Designing a nanobody against a Gudongella thioredoxin family protein

The target is a thioredoxin family protein from Gudongella, possibly a single domain of it.

Target sequence: MEESRIFWIKDQTELDEFSARGRFILYFSSKGCNVCHSVFPKLIQLLKDHPIDIGRIDVDDSKKLAGQSLIFSIPTIIIFDEGREIHRESRFIDFLGLERLFSIMFQ

Starting nanobody, numbered sequentially along the chain: DVQLQESGGGSVQAGGSLTLSCTASGLNISRNPMGWYRQAPGKERELIATIGVGGNTDYKDSVQGRFIITRDNTGDNTKSTVTLQMNRLKPEDTAVYYCNTGNILTGTNTWGQGTRVTVSS

Predicted starting complex, target first:
């Protein structure tokens, strides 16, 4: 069964275990962020044909992880391939651009 | 081991400009997200500008339109730099300025000594 799996990441240990995947997404958000609640379902829909696991990080619960990732605003989507960050977007997500990026990644 | 070197600070009158530079060893700046922070006397260090691997930038509202973060990837890979061009400087911009990476997978908590910027009235 190929679908995106969602993991909540609270600290560096959980991040290290999750990042062993090599290809994954980190999604930074907070409980009070309405835009974050509307963006996440759109991201999931975009990955329907190209499943990739998503690590969710709450910036209020995991301030060290947010600070170490240069998280300036939320939501923030960071895309990793081959263990390396290849793209990030914050606040106003360009879903058309993300669609093109995912199309290239899964070729 | 990541080592960071900030430079370009100094004293300037209000309304003036300065350009800060950041180099790193143990890290390829062109392949990593980078950010500028500042710490004013008696205050906590704050993130003010970021540049992602793909070139996307973001700024704190207080510096938006006055500060420009750029990355120079031209030439030799070992000479990549990140700069912060600071225009229309105000006394409130007086701080020590630091650069660092947002590559959470390398796990660096190392900060350089920073570069001091003093803006006089």

All structures and binding outcomes described here come from computation, and none has been measured.

1. Is the interaction with the target likely to be reinforced by R31I/G35N/Y59V/T101S? Prediction: no, likely undermined. In the starting binder, Arg31 of CDR1 rests against target Arg84 despite their like charges, while Gly35, Tyr59 and Thr101 only graze the target. The mutant has no reliable modelled pose, so we cannot tell which change does the harm. The starting design remains the running best.

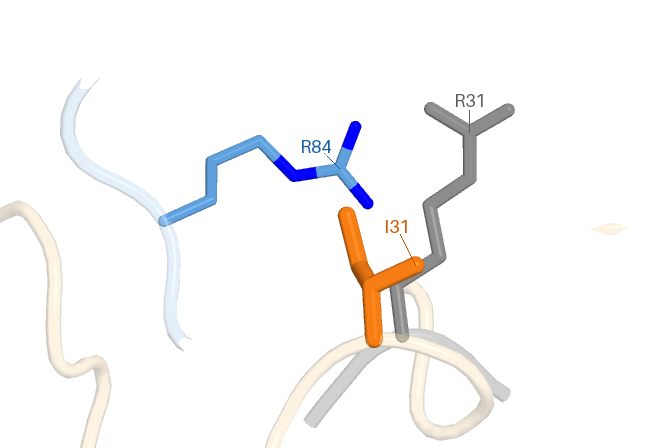
R31I beside target Arg84, with the mutant laid onto the earlier pose, the old side chain in gray, the new one in orange and the target in blue. Dashes in these pictures mark polar contacts in a single prediction; the description keeps to bonds found in a majority of the models.

2. Can you tell me whether G35R/N103Y makes this a weaker binder? Prediction: yes, a far weaker one. Binder Gly35 lightly brushes target Leu70, as binder Asn103 does target Gln68. Both replacements are bulkier and may crowd the interface, but the mutant cannot be placed with confidence, and neither change is tested alone.

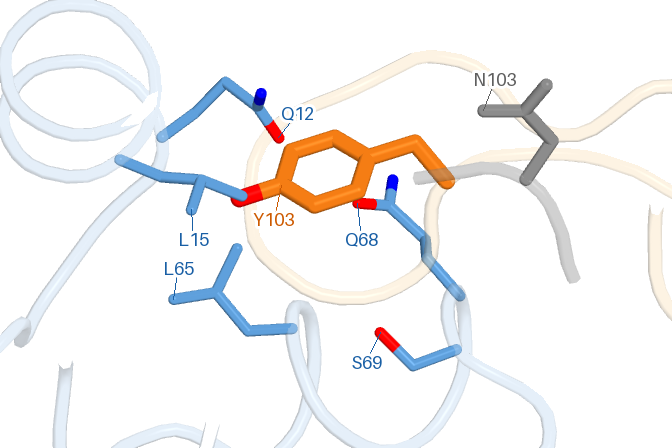
N103Y, laid onto the earlier pose, among target Gln12, Leu15, Leu65, Gln68 and Ser69.

3. Imagine a binder that differs from the running best only by I104L. How would its affinity compare? Prediction: roughly unchanged. Ile104, in the binder's CDR3, lies against target Leu15, Leu65 and Gln68. Leucine trades Leu65 for target Ser69, and binder Leu105 loses target Phe24. This largely hydrophobic patch seems to accept either isomer, and the running best keeps isoleucine.

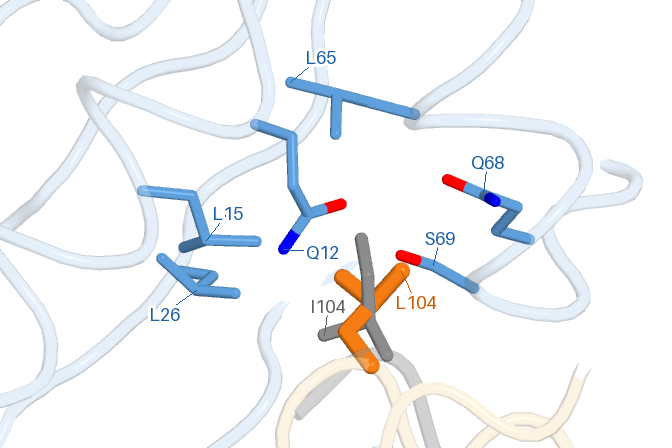
I104L with target Gln12, Leu15, Leu26, Leu65, Gln68 and Ser69.

4. Does V53I/G102S make this a weaker binder? Prediction: yes, weaker. Binder Val53, in CDR2, leans on target Glu85, and binder Gly102 skims target Gln68, Ser69, Leu70 and Arg88. A glycine so surrounded may have little room for a side chain, though without a trustworthy pose for the mutant, either change could be responsible.

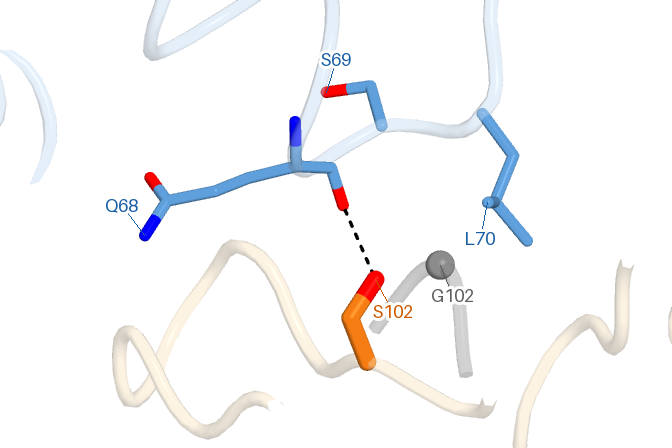
G102S near target Gln68, Ser69 and Leu70.

5. In a word or two, what is the binding consequence of T50D? Prediction: steep decline. Thr50, in the binder's CDR2, just reaches target Leu70, and with aspartate there no dependable pose emerges. Removing water from a carboxylate is costly, so the likely trouble is a charge placed against a hydrophobic part of the target.

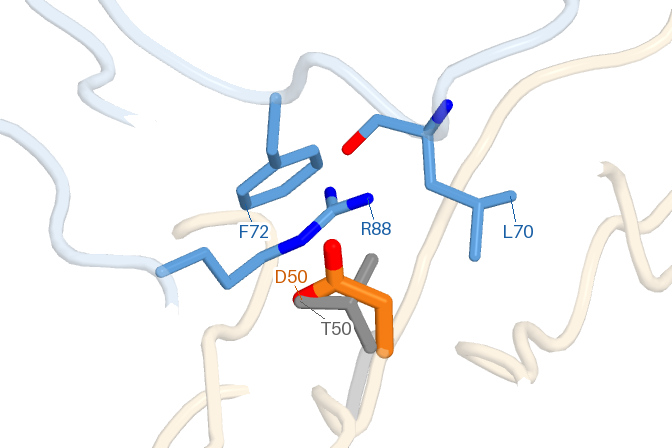
T50D, laid onto the earlier pose, with target Leu70, Phe72 and Arg88.

6. Is N28S/S30N/G52F/I104L likely to reinforce the interaction? Prediction: no, it likely undermines it. Binder Asn28, Ser30 and Gly52 have no lasting contact with the target, and the mutant's placement is uncertain. Because I104L alone makes little difference, suspicion falls on the other changes or on the combination, perhaps on the large ring at position 52.

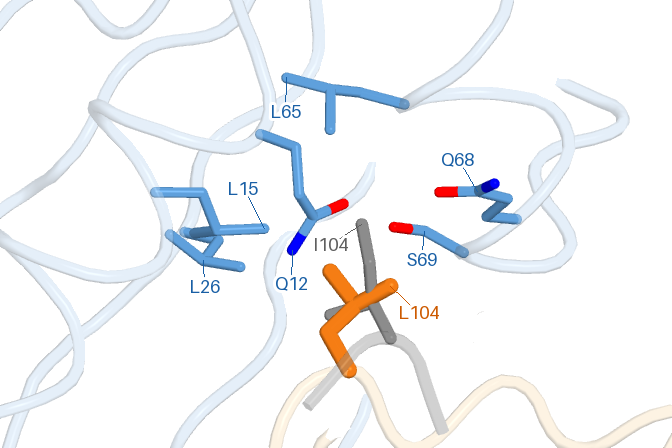
I104L in this mutant, shown with target Gln12, Leu15, Leu26, Leu65, Gln68 and Ser69.

7. Would you say that V53P makes this a weaker binder? Prediction: not weaker; far stronger, in fact. Proline rests on target Glu85 just as valine does, and the differences appear elsewhere. Binder Asn56 now meets target Arg88, binder Asp61 forms a salt bridge with target Arg91, and the backbones of binder Asn103 and target Gln68 share a hydrogen bond, although binder Leu105 loses target Phe24. Proline restricts the backbone and may hold CDR2 in a shape that seats the whole binder better. This mutant becomes the running best.

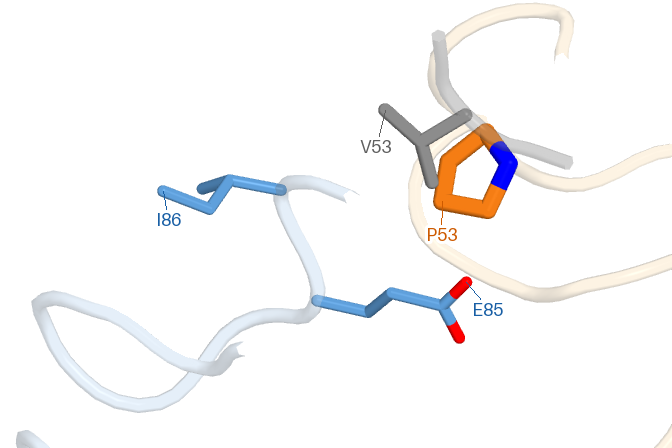
V53P beside target Glu85 and Ile86.

8. Suppose the running best is altered only by T50Y/I104L. How would its affinity compare? Prediction: much lower. Binder Tyr50 keeps threonine's contacts with target Leu70 and Phe72 and adds hydrogen bonds to target Glu85 and Arg88. However, binder Ile104, which by now nestles among target Leu15, Leu26, Leu65 and Gln68 and bonds through its backbone to target Gln12, gives way to a leucine that hardly reaches the target. Binder Pro53 also leaves Glu85. The tyrosine may shift the binder at a cost its new bonds cannot repay.

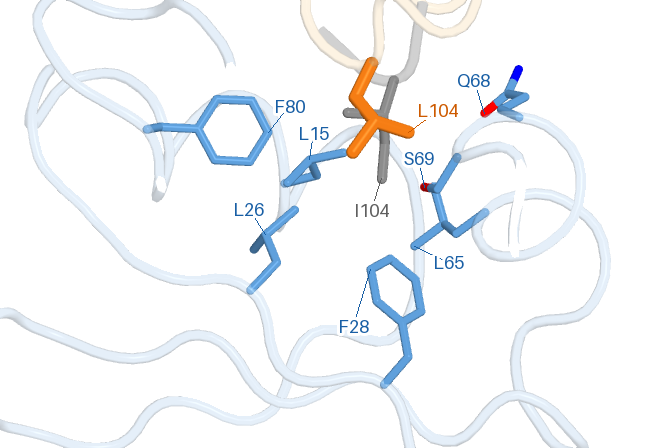
I104L with target Leu15, Leu26, Phe28, Leu65, Gln68, Ser69 and Phe80.

9. Does G102L/T108Q weaken binding to the target? Prediction: yes, greatly. Both of the original CDR3 residues graze target Gln68. In the mutant, binder Leu102 instead brushes target Glu85 and Arg88, and binder Gln108 has no stable partner. Binder Arg31 loses target Arg84, while binder Pro33 and Asn56 lose Arg88. Despite some new contacts, this suggests that the added bulk forces a poorer fit.

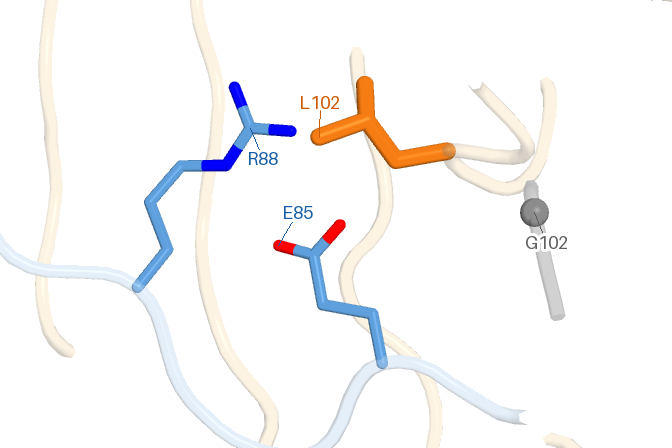
G102L near target Glu85 and Arg88, with the old binder laid onto the new pose.

10. How would you sum up the binding consequence of R31T/N100H/G107S/N109L? Prediction: sharp decline. In the running best, the backbone of binder Gly107 hydrogen-bonds to target Gln68, while binder Asn109 lies on Gln68 and bonds to the backbone of target Gly67. Ser107 and Leu109 give all this up. Binder Thr31 loses target Arg84, and binder His100, like the asparagine before it, only skims target Leu70. The lost CDR3 bonds are a plausible cause, though not an isolated one.

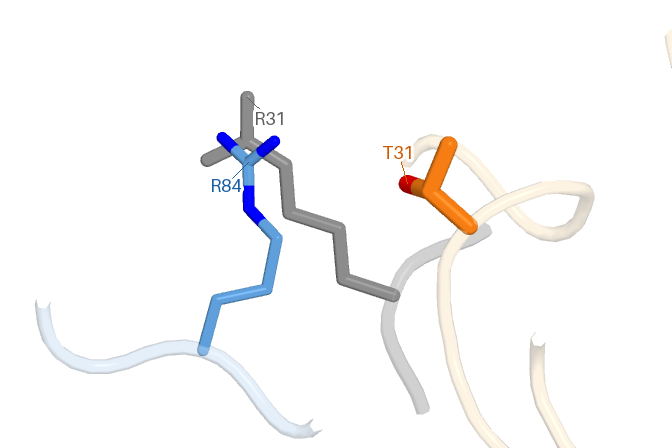
R31T beside target Arg84.

11. Is the interaction likely to be reinforced by Y59S/I104H/G107N/N109R? Prediction: no, likely undermined severely. Binder His104 keeps target Gln12 and Leu15 and reaches Phe80, but loses Leu26, Leu65 and Gln68. Binder Asn107 lacks glycine's hydrogen bond, and binder Arg109 bonds to the target backbone at Gln68 instead of Gly67. A new backbone bond from binder Ser59 to target Arg91 does not rescue the mutant. Histidine's polar ring may suit the leucine-rich patch poorly.

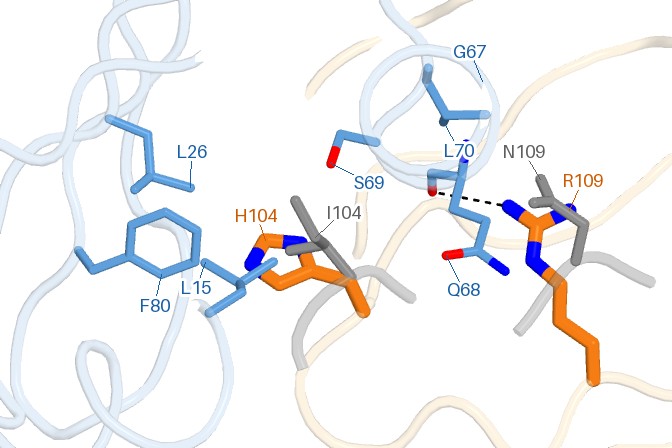
I104H/N109R with target Leu15, Leu26, Gly67, Gln68, Ser69, Leu70 and Phe80.

12. Might you tell me whether R31L/G52S/G54A/T106L makes this a weaker binder? Prediction: not weaker, but stronger. Binder Leu31 still lies against target Arg84, now without a positive charge facing it. Binder Ser52 settles against target Arg88, which binder Pro33 releases. Binder Ala54 and Leu106 remain at the fringe, near target Ile86 and Gln12 respectively. Relief of repulsion and the serine contact may both help, but the credit belongs to the set, which is carried forward as the running best.

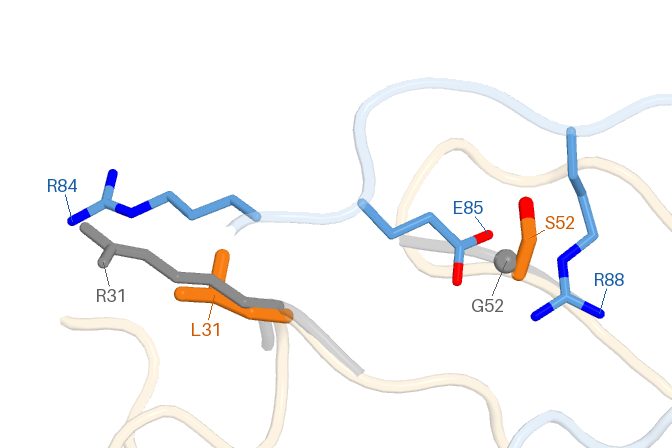
R31L/G52S with target Arg84, Glu85 and Arg88.

13. Picture the running best with only N56D/G107W added. How would its affinity compare? Prediction: much lower. Binder Asn56 sits lightly by target His87 and Arg88, and binder Gly107 makes its backbone bond to target Gln68. Tryptophan may disturb that close approach, but the mutant yields no convincing pose, and the new charge could also matter.

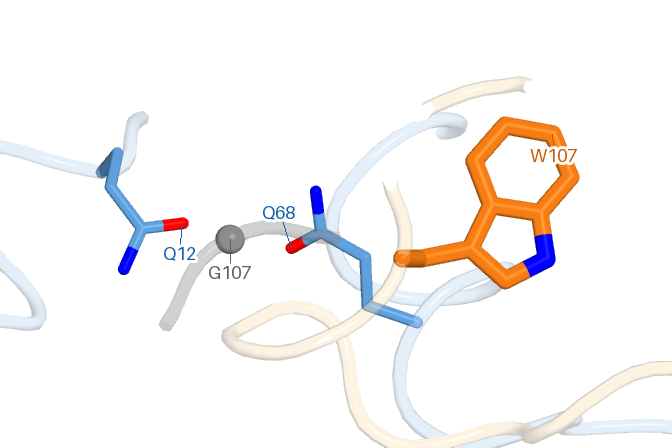
G107W, laid onto the earlier pose, near target Gln12 and Gln68.

14. Does N109D make this a weaker binder? Prediction: yes, far weaker. The binder's new aspartate forms a salt bridge with target Lys64 but abandons asparagine's contacts with target Gly67 and Gln68. Binder Tyr37 picks up a bond to the Gly67 backbone, yet binder Leu31 loses target Arg84, and binder Pro33 loses target Ser69 and Leu70. Asparagine's side chain can donate a hydrogen bond to a backbone carbonyl and aspartate's cannot, which probably matters more here than pairing charges.

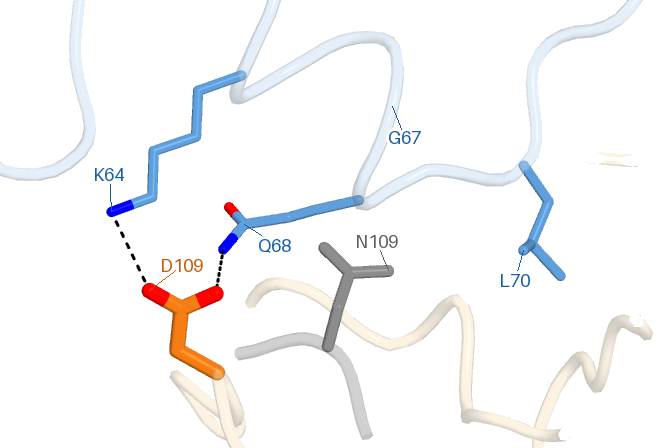
N109D with target Lys64, Gly67, Gln68 and Leu70.

15. What verdict describes the binding consequence of I29V/T57I? Prediction: improvement. Neither binder position, 29 in CDR1 or 57 in CDR2, touches the target consistently before or after, so the contacts do not explain the gain. An effect on loop shape is possible. Both changes join the running best.

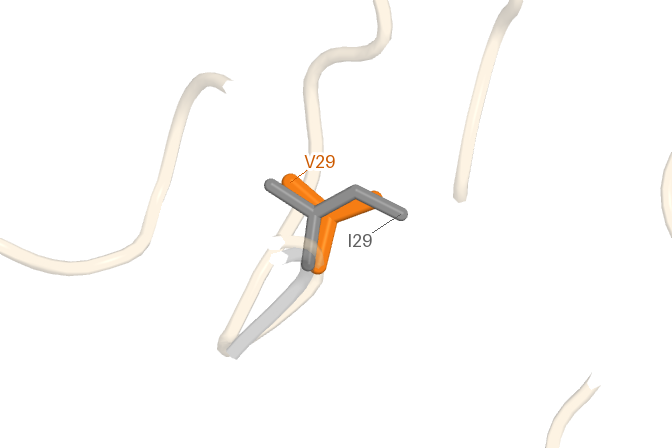
I29V, with no target residue near enough to be drawn.

16. Is G35V/P53G/D58N/G102I likely to reinforce the interaction? Prediction: no, it likely undermines it badly. Binder Pro53 rests on target Glu85, binder Asp58 lies against target Phe72 and hydrogen-bonds to Ser73, and both binder glycines skim target Leu70. No reliable pose is found for the mutant. A looser CDR2 and crowding at the former glycines are reasonable guesses that cannot be separated.

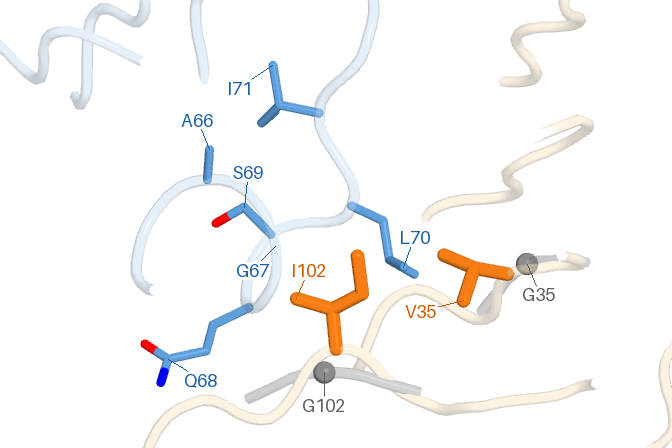
G35V/G102I, laid onto the earlier pose, along target Ala66 through Ile71.

17. Can you say whether P53L makes this a weaker binder? Prediction: yes, a much weaker one. Binder Leu53 scarcely reaches target Glu85, where proline sits snugly, although binder Pro33 regains target Arg88. Since valine also fares much worse than proline, the position seems to reward proline's compact, constrained ring more than hydrophobic bulk.

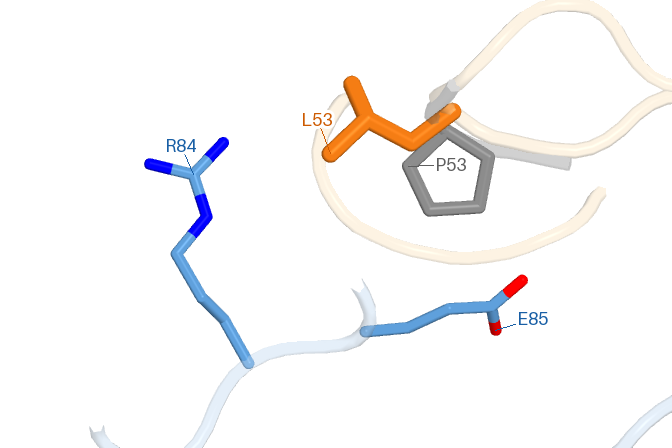
P53L beside target Arg84 and Glu85.

The best design overall is mutant 15, which carries I29V/R31L/G52S/V53P/G54A/T57I/T106L. It is predicted to bind far better than the starting nanobody, and its interface is modelled with confidence.

Final sequence: DVQLQESGGGSVQAGGSLTLSCTASGLNVSLNPMGWYRQAPGKERELIATISPAGNIDYKDSVQGRFIITRDNTGDNTKSTVTLQMNRLKPEDTAVYYCNTGNILLGTNTWGQGTRVTVSS

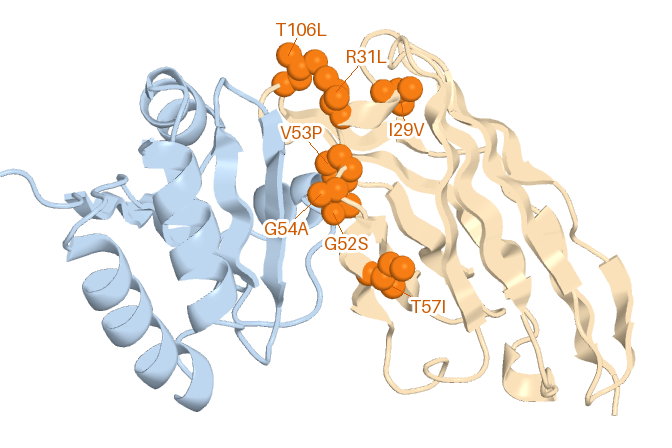
The whole final complex, with the target in pale blue, the binder in pale orange and the side chains that differ from the start as orange spheres.

What, then, does this target want from a binder? The predictions favor covering its hydrophobic patches. Binder Pro33, Tyr37, Leu47, Thr50, Asp58 and Lys60 gather around target Leu70 and Phe72. Aliphatic side chains serve the other patch, with binder Ile104 against target Leu15, Leu26 and Leu65, and binder Leu105 against target Phe80.

Around these patches, they favor hydrogen bonds from binder Asn103, Gly107 and Asn109 to target Gly67 and Gln68, and a salt bridge from binder Asp61 to target Arg91. The clearest single preferences in the binder are proline at 53, asparagine over aspartate at 109, and threonine over aspartate at 50. An uncharged Leu31 facing target Arg84 and a small Ser52 facing target Arg88 are supported only as part of a group.

The predictions disfavor negative charge at binder positions 50 and 109 and, less certainly, any enlargement of binder Gly35, Gly102 or Gly107, which is only ever tried alongside other changes. They also disfavor gaining a hydrogen bond or salt bridge at the price of contacts that already seat the binder.